Target, a condensation domain-containing protein from Actinomycetes: MRVWSIDQAPRSTLYGAPVEATILLEDTDDLDRADLPLVAEVLGRIDHYLETALHFVREAVAADPALFGLTEAKSQPYLRLPAADFPLDSPQLNFYLDEWHLHFAEGRLPICDPYGLAVVFDGQQPLRVEDLSDATPIDPDTTEIPGRQNS

Starting antibody Fv (heavy chain H:, light chain L:, each numbered sequentially; target residues carry no prefix): VH: QVQLQQSGPRLVRPSQTLSLTCAISGDSIGDSRDALSWIRQSPSRGLEWLGRTYYFPLWEDDYAVSVKSRITVNPDTSRNQFTLQLNSVTPEDTALYYCARADRGSGGSPYVLDYWGQGTLVTVSS VL: QSALTQPASVSGSPGQSITISCTGTSSDVTNMRFVSWYQQHPDKAPKVLLYEVSKRPSGVSSRFSGSKSGNTASLTISGLQAEDQADYHCSSKASNFTLVFGGGTKLTVL

Predicted complex (target, then binder):
């Protein structure tokens, strides 16, 4: 797997911090195989995609709170939050050949302990929430790999 | 501009409750995902995080295992302050106590202590 | 507390670089991605230098940098200056949304 860090991480006004981004290509060294126009679109509109992902998770909690480790009663306060206040934190972007992930590396939902959760996107559309709680530890060889592992 | 100002007694007798107050100026509490923490420091233990209360329309509490049975952190949004109560103190609770607040500017993380109070040295002695 | 291990002291000369380590030694330290570093001068409260291993808050000098390898995080101070003489503390997220500190490292500038 080739890993490419994006040097100029976009700054989110929603989080008040840079959002790191990584391109991860399995089985190729050719960066031109990546969807670079999509990468540029996401980086150029980082707060839009952050809000899209937060809203998507909130709707997923509404549909099945138990998958997030919540009872229905405990889910109700979450469902009343504005997307900007949803308790998912430390976002980062991982771009793969066919999809990309908005990984919230931590959050107050029980499912987020210890690795957070990810929203998987196809192009501009969120597809699903990925449970990372049973993921294999990400540091297989060194800290020189700037991107993150996956499950 | 955000400032945390601590107050409370500096001497507490064994078996009593230690109570400290942290007043916040320059910003409001209870309107964000900010976390409000208490930390103590002693020569033998260094810095020790005791607990926090965290708001995101419900106040939820997280406490260090070592003090969980004795600690309460209470927010008071009307006075823009929060308190520490540590029950049944012993001389081993003698320490310099700090309040602290996480800030959204650090990625919204409750594990980053961006603002600290000035510290209050509390002695537990008979 | 023993969940994060730091050296008790380090020293360096002005202009040199030094590195302070912070190693998670307990299963309670669940994710070393959330390591923060604090500088504390005598009689003052700690001040955050780095969060999430290597991110710098606004106003913190680029002489402070961070890295992680496995369960060991490192703070590097380049171009050492007299005012860098202080105590340095690491912290990390631990089990059940808790936070732990290392034992602290006293840096002496010779």
């Amino acid at each position: 797997m080739r890993v490419w860090s994006i040097d100029q991480a976009p700054r989110s006004t929603l989080y008040g911090a840079p959002v790191e981004a990584t391109i991860l290509l399995e089985d190729t060294d050719d960066l031109d195989r990546a969807d670079l126009p999509l990468v540029a679109e996401v980086l150029g509109r980082i707060d839009h995609y952050l809000e899209t992902a937060l809203h998507f998770v909130r709707e997923a909690v509404a549909a099945d709170p138990a998958l997030f480790g919540l009872t229905e009663a405990k889910s109700q306060p979450y469902l009343r939050l504005p997307a900007a206040d949803f308790p998912l934190d430390s976002p980062q972007l991982n771009f793969y050949l066919d999809e990309w992930h908005l990984h919230f590396a931590e959050g107050r939902l029980p499912i987020c302990d210890p690795y957070g959760l990810a929203v998987v996107f196809d192009g501009q559309q969120p597809l699903r929430v990925e449970d990372l709680s049973d993921a294999t530890p990400i540091d297989p060889d060194t800290t020189e790999i700037p991107g993150r592992q996956n499950s | 501009q955000v400032q945390l100002q601590q107050s409370g007694p500096r001497l507490v007798r064994p078996s009593q409750t230690l109570s400290l107050t942290c007043a916040i100026s320059g910003d409001s509490i209870g309107d964000s995902r900010d976390a409000l923490s208490w930390i103590r420091q002693s020569p033998s233990r260094g810095l020790e995080w005791l607990g926090r209360t965290y708001y995101f329309p419900l106040w939820e509490d997280d406490y260090a295992v070592s003090v969980k049975s004795r600690i309460t952190v209470n927010p008071d949004t009307s006075r823009n302050q929060f308190t520490l109560q540590l029950n049944s103190v012993t001389p081993e609770d003698t320490a310099l106590y700090y309040c602290a607040r996480a800030d959204r500017g650090s990625g919204g993380s409750p594990y980053v202590l961006d603002y600290w109070g000035q510290g209050t040295l509390v002695t537990v002695s008979s | 507390q023993s969940a994060l291990t730091q050296p008790a002291s380090v020293s360096g000369s002005p202009g040199q670089s030094i590195t302070i380590s912070c190693t998670g030694t307990s299963s309670d330290v669940t994710n070393m991605r959330f390591v923060s570093w604090y500088q504390q001068h005598p009689d003052k409260a700690p001040k955050v230098l780095l969060y999430e291993v290597s991110k710098r808050p606004s106003g913190v000098s680029s002489r402070f940098s961070g890295s992680k390898s496995g369960n060991t995080a490192s703070l590097t101070i380049s171009g050492l200056q007299a005012e860098d003489q202080a105590d340095y503390h690491c912290s990390s997220k631990a089990s059940n949304f808790t936070l732990v500190f290392g034992g602290g490292t006293k840096l002496t500038v010779l």

All structures and binding effects described here were computed, not measured.

## Step 1: H:32 and H:105

S to R at position H:32 was combined with G to S at position H:105. H:S32 had no stable target contact, and H:G105 only grazed Y15, G16 and A17. The variant was predicted to bind more tightly than the starting design and became the reference. Neither new residue made a lasting contact, but H:F56 gained packing against L88 and D89, and H:E60 a hydrogen bond to Y78, suggesting an indirect benefit.

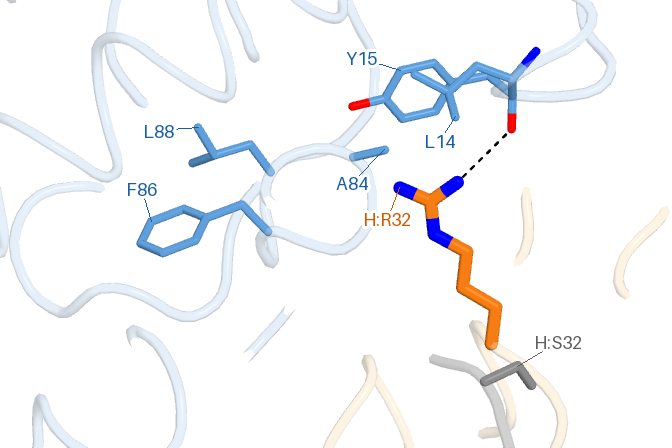
S to R at position H:32, with the old side chain gray, the new one orange, and target residues including Y15, A84 and F86 blue. Only one of the repeated predictions is pictured each time, with dashes for its possible hydrogen bonds; a bond that most other predictions lack is treated as absent in the text.

## Step 2: H:33

R to G at position H:33 removed a salt bridge with D89. This yielded a binder computed to be equivalent to the reference, which was kept. Neighboring H:R32 now engaged Y15, D85 and the A84 backbone, probably compensating for the loss.

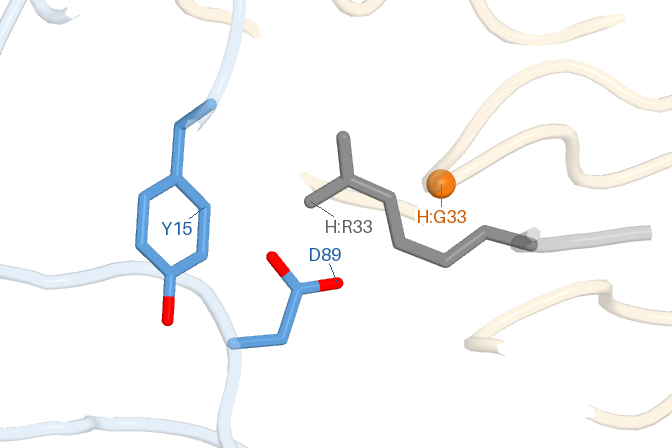
R to G at position H:33, with Y15 and D89.

## Step 3: H:56

F to T at position H:56 replaced a ring lying against P87, L88, D89 and R108. Predicted affinity was preserved, and the reference stood. Threonine still touched P87 and R108, and H:R32 gained a hydrogen bond to the A84 backbone. The ring appeared dispensable.

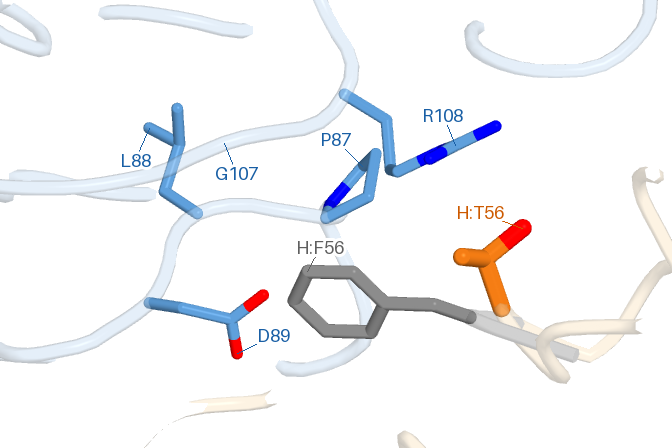
F to T at position H:56, with P87, L88, D89 and R108.

## Step 4: L:93 and L:97

K to V at position L:93 accompanied F to Y at position L:97. L:K93 had formed a salt bridge with E106, while L:F97 rested against R108 and D113. The pair was predicted to be highly detrimental to binding and was dropped. No reliable pose emerged. Losing the charge partner of E106 was a plausible cause, although neither change was isolated.

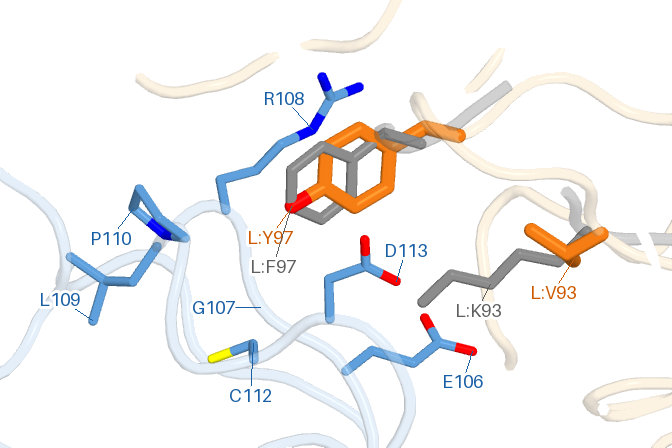
K to V at position L:93 and F to Y at position L:97, with E106, R108 and D113.

## Step 5: H:107

G to S at position H:107 altered a CDR-H3 residue with no persistent target contact. It had essentially no effect on modelled binding and was not retained. Serine likewise made no stable contact, which probably explained the tolerance.

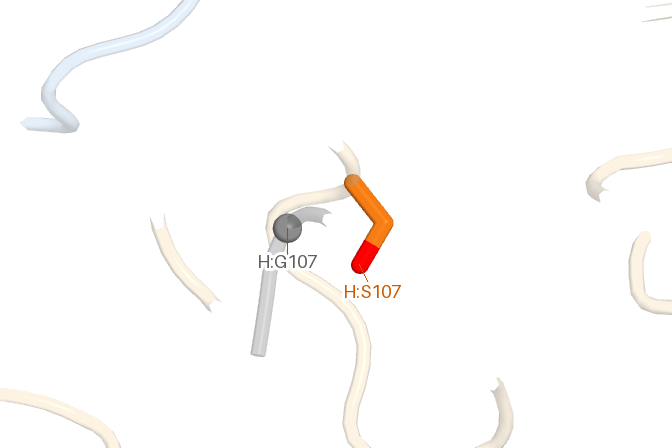
G to S at position H:107, with no target residue close enough to draw.

## Step 6: H:54 and L:93

Y to T at position H:54 was paired with K to I at position L:93. The tyrosine had packed against R108, and the lysine had bridged to E106. With both changes in the sequence, expected affinity was much lower, and the reference stayed. The complex could not be modelled with confidence. This second loss involving L:K93 pointed to its salt bridge, though removing the H:54 ring may also have mattered.

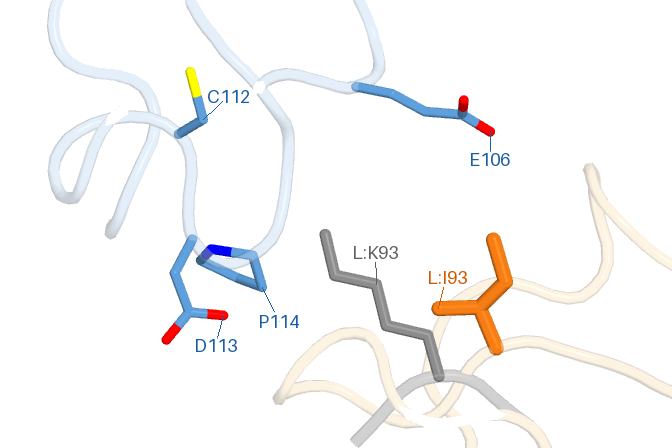
K to I at position L:93, with E106, C112, D113 and P114.

## Step 7: H:57 and H:60

P to L at position H:57 came with E to L at position H:60. H:P57 had touched L81 and D85, while H:E60 hydrogen-bonded to Y78 and formed a salt bridge with R108. The variant was predicted to bind far less tightly and was discarded. Its placement was uncertain. Leucine cannot reproduce glutamate's polar interactions, and replacing proline may also have reshaped CDR-H2.

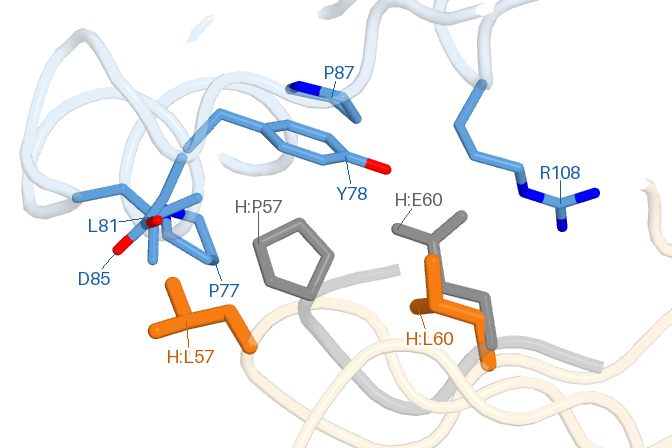
P to L at position H:57 and E to L at position H:60, laid onto the reference pose, with Y78, L81, D85 and R108.

## Step 8: H:54 and L:31

Y to F at position H:54 was made alongside N to V at position L:31. H:Y54 had contacted R108, and L:N31 had hydrogen-bonded to the P114 backbone while resting against Y115. The changes yielded a much looser predicted binder and were not kept. No dependable structure resulted. Both removed hydrogen-bonding groups, so either could have contributed.

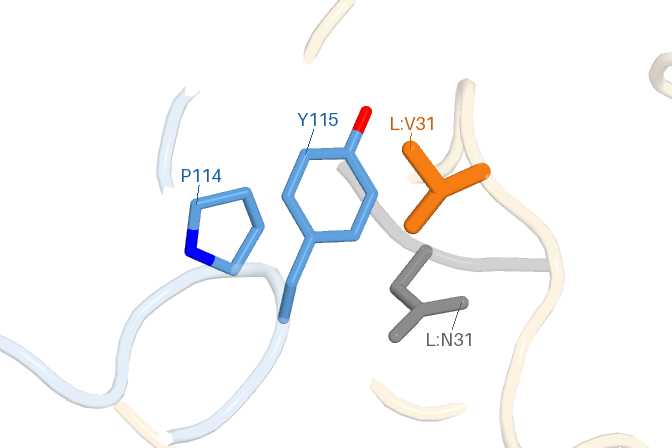
N to V at position L:31, with P114 and Y115.

## Step 9: H:33 and H:60

R to Y at position H:33 was combined with E to V at position H:60. The arginine had paired with D89, and the glutamate with R108 and Y78. Computed affinity fell sharply, leaving the reference in place. The binding geometry was unresolved. Since H:R33 had been dispensable in step 2, losing H:E60 seemed the likelier cause, although a bulky tyrosine might also have fitted poorly.

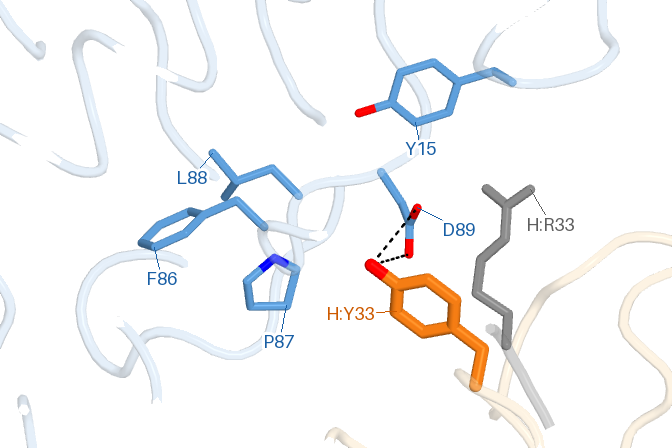
R to Y at position H:33, with Y15, F86 and D89.

## Step 10: L:31

N to V at position L:31, now alone, replaced the asparagine contacting the P114 backbone and Y115. It was predicted to be detrimental to binding and was set aside. Valine packed against both residues but lacked the hydrogen bond, which apparently mattered. The loss was smaller than in step 8, suggesting that the H:Y54 hydroxyl also contributed.

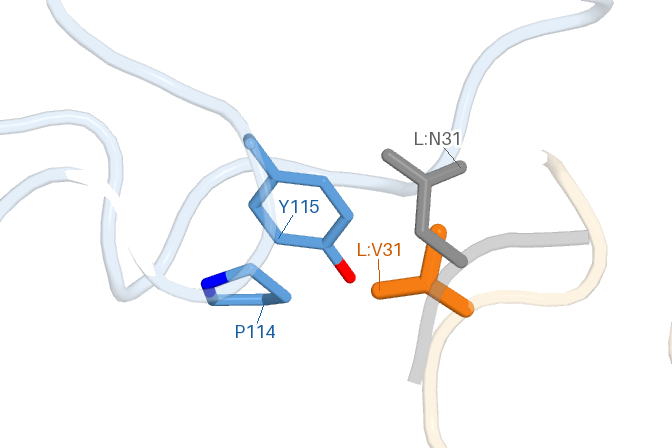
N to V at position L:31, beside P114 and Y115.

## Step 11: H:52

R to E at position H:52 reversed a positive charge lying close to the similarly charged R108. This left modelled binding about the same and was not carried forward. Glutamate formed a salt bridge with R108, but H:F56 traded L88 and D89 for Y78, and H:E60 lost its hydrogen bond to Y78. Gains and losses may have cancelled.

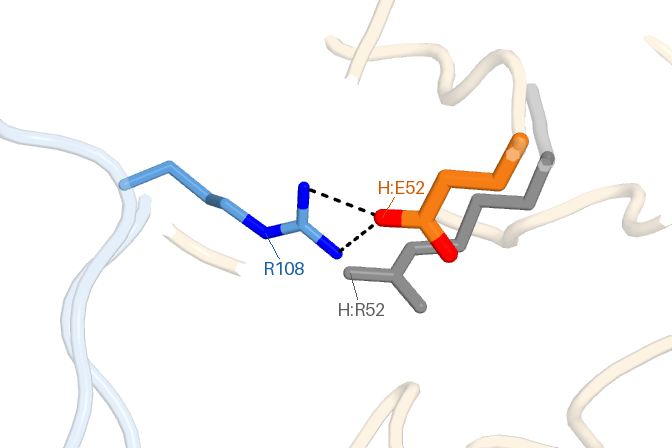
R to E at position H:52, with R108.

## Step 12: L:34

F to Y at position L:34 added a hydroxyl to a ring that only brushed A105 and E106. With it in place, expected affinity was essentially unchanged, and the reference remained. Tyrosine hydrogen-bonded to the A105 backbone, perhaps only repaying the cost of taking its hydroxyl out of water.

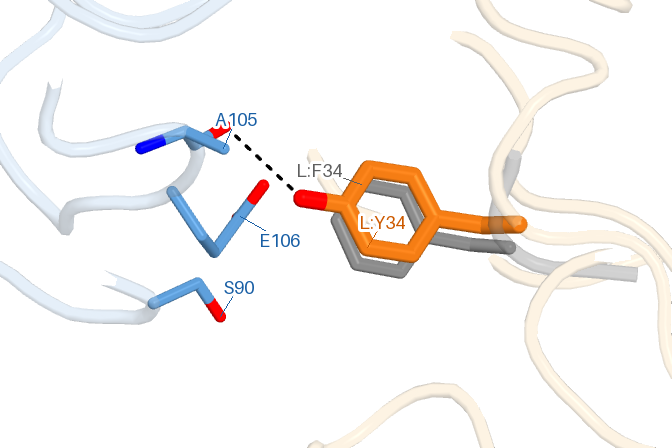
F to Y at position L:34, with S90, A105 and E106.

## Step 13: H:56 and H:107

F to A at position H:56 accompanied G to D at position H:107. The ring had contacted P87, L88, D89 and R108, whereas the glycine had no stable partner. The variant was predicted to bind about as well as the reference, which was retained. Alanine kept only R108, aspartate touched A17, H:P57 reached Y78 and L:F97 reached P110. Again, a large side chain at H:56 seemed unnecessary.

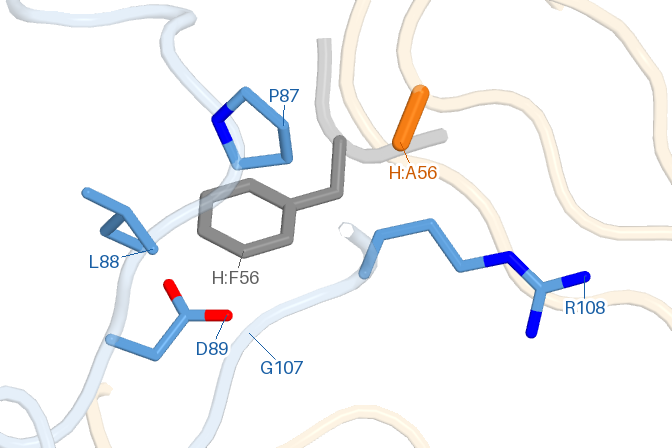
F to A at position H:56, with P87, L88, D89 and R108.

## Step 14: H:52 and L:31

R to E at position H:52 was paired with N to I at position L:31. H:R52 had sat near R108, and L:N31 had engaged the P114 backbone and Y115. The pair yielded a looser predicted binder and was dropped. H:E52 bridged to R108, but the pose shifted, H:F56 moved onto Y78 and L81, and isoleucine held no lasting contact. Given steps 10 and 11, the lost L:31 hydrogen bond was the likelier cause.

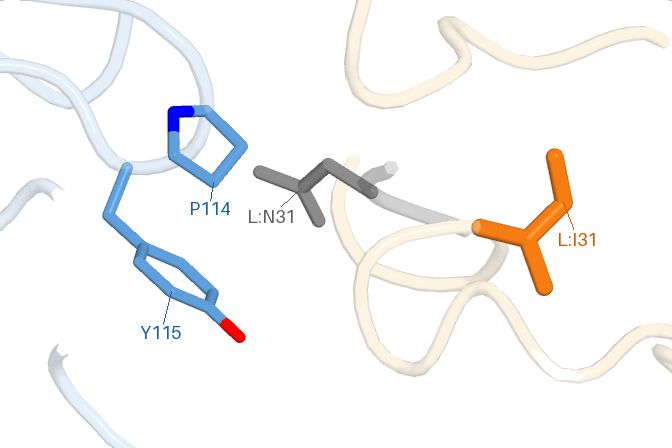
N to I at position L:31, with P114 and Y115.

## Step 15: H:31

D to K at position H:31 reversed the charge of a CDR-H1 residue with no stable target contact. Predicted affinity climbed substantially, and the variant became the reference. Lysine made no persistent contact either, but H:R32 gained a salt bridge with D85, and the H:S105 backbone hydrogen-bonded to R11. A more positive loop probably suited the acidic patch around D85 and D89.

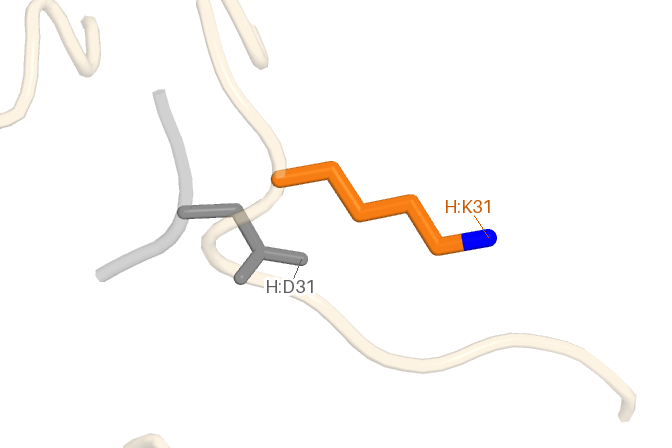
D to K at position H:31, with no target residue close enough to draw.

## Step 16: H:33 and L:33

R to G at position H:33 came with R to N at position L:33. H:R33 had engaged Y15, D89 and the L88 backbone, while L:R33 hydrogen-bonded to Q92. The pair was predicted to benefit binding and entered the reference. Glycine only grazed D89, asparagine had no stable contact, and L:F34 lost its packing against A105. However, H:R32 gained packing against Y15 and hydrogen bonds to Y15 and the F86 backbone. Glycine may have made room for it, but that change had been neutral in step 2, so the gain could not be assigned to it alone.

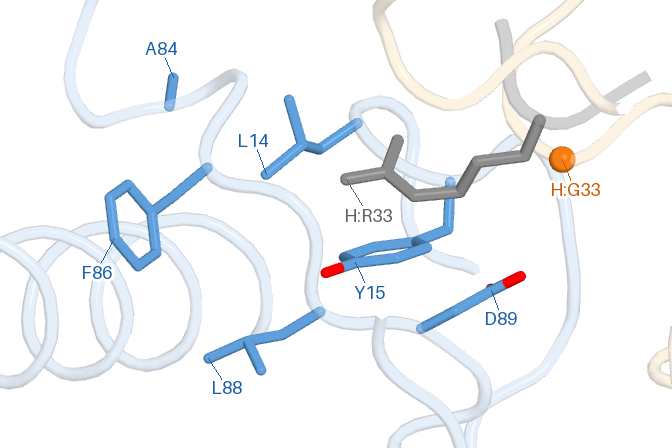
R to G at position H:33, with Y15, F86, L88 and D89.

## Step 17: H:58 and L:31

L to G at position H:58 was combined with N to Y at position L:31. The leucine had touched L81, and the asparagine the P114 backbone and Y115. Together they had no appreciable effect on computed binding, and the reference stood. Glycine made no lasting contact, while tyrosine packed against P114 and Y115 and hydrogen-bonded to D113. L:F34 reached Y115, but H:R32 lost its D85 salt bridge and H:E60 its Y78 contacts. Tyrosine's hydrogen bond may have substituted for asparagine's.

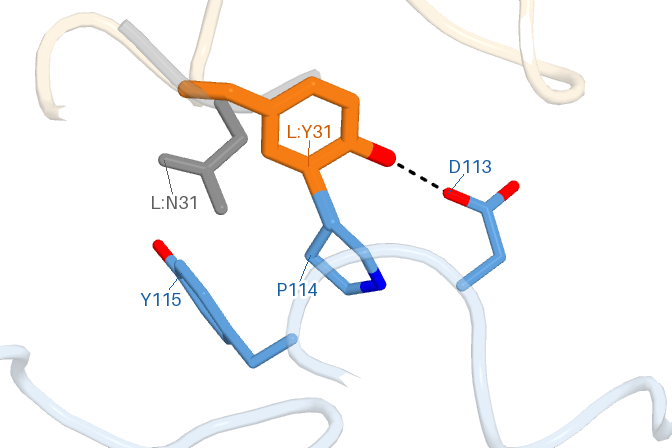
N to Y at position L:31, with D113, P114 and Y115.

## Final design

The best design was the step 16 variant: VH: QVQLQQSGPRLVRPSQTLSLTCAISGDSIGKRGDALSWIRQSPSRGLEWLGRTYYFPLWEDDYAVSVKSRITVNPDTSRNQFTLQLNSVTPEDTALYYCARADRSSGGSPYVLDYWGQGTLVTVSS VL: QSALTQPASVSGSPGQSITISCTGTSSDVTNMNFVSWYQQHPDKAPKVLLYEVSKRPSGVSSRFSGSKSGNTASLTISGLQAEDQADYHCSSKASNFTLVFGGGTKLTVL

It carried H:K31, H:R32, H:G33, H:S105 and L:N33, had a confidently modelled interface, and was predicted to bind far more tightly than the start.

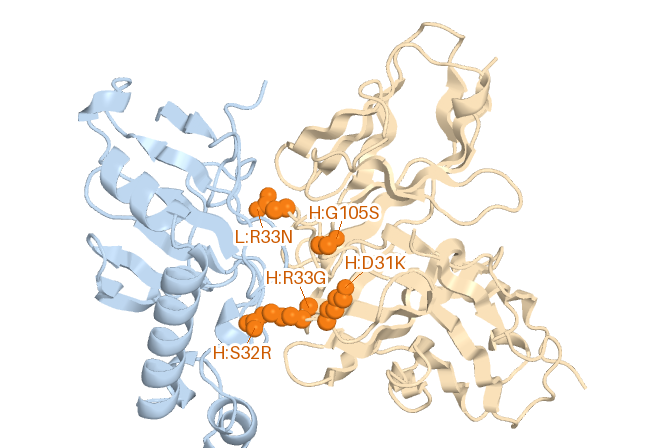
The final complex, with the target pale blue, the binder pale orange, and side chains that differ from the start as orange spheres.

## What the predictions favored

The predictions favored a positively charged CDR-H1, with lysine at H:31 and arginine at H:32. With glycine at H:33, that arginine engaged Y15, D85 and the A84 and F86 backbones. Charge pairing recurred across the modelled interface: H:E60 and H:D62 with R108, L:K93 with E106, H:R104 with D89, and L:K55 with E20. Hydrogen-bonding side chains appeared preferable at H:54, where tyrosine bonded to D89 in the final model, and at L:31, facing D113 to Y115.

H:56 tolerated smaller residues, and added polar contacts at H:52 or L:34 brought no predicted gain. The predictions argued against valine or isoleucine at L:31. They also disfavored aliphatic replacements for H:E60 or L:K93 and the loss of H:Y54, although those changes were tested only in pairs.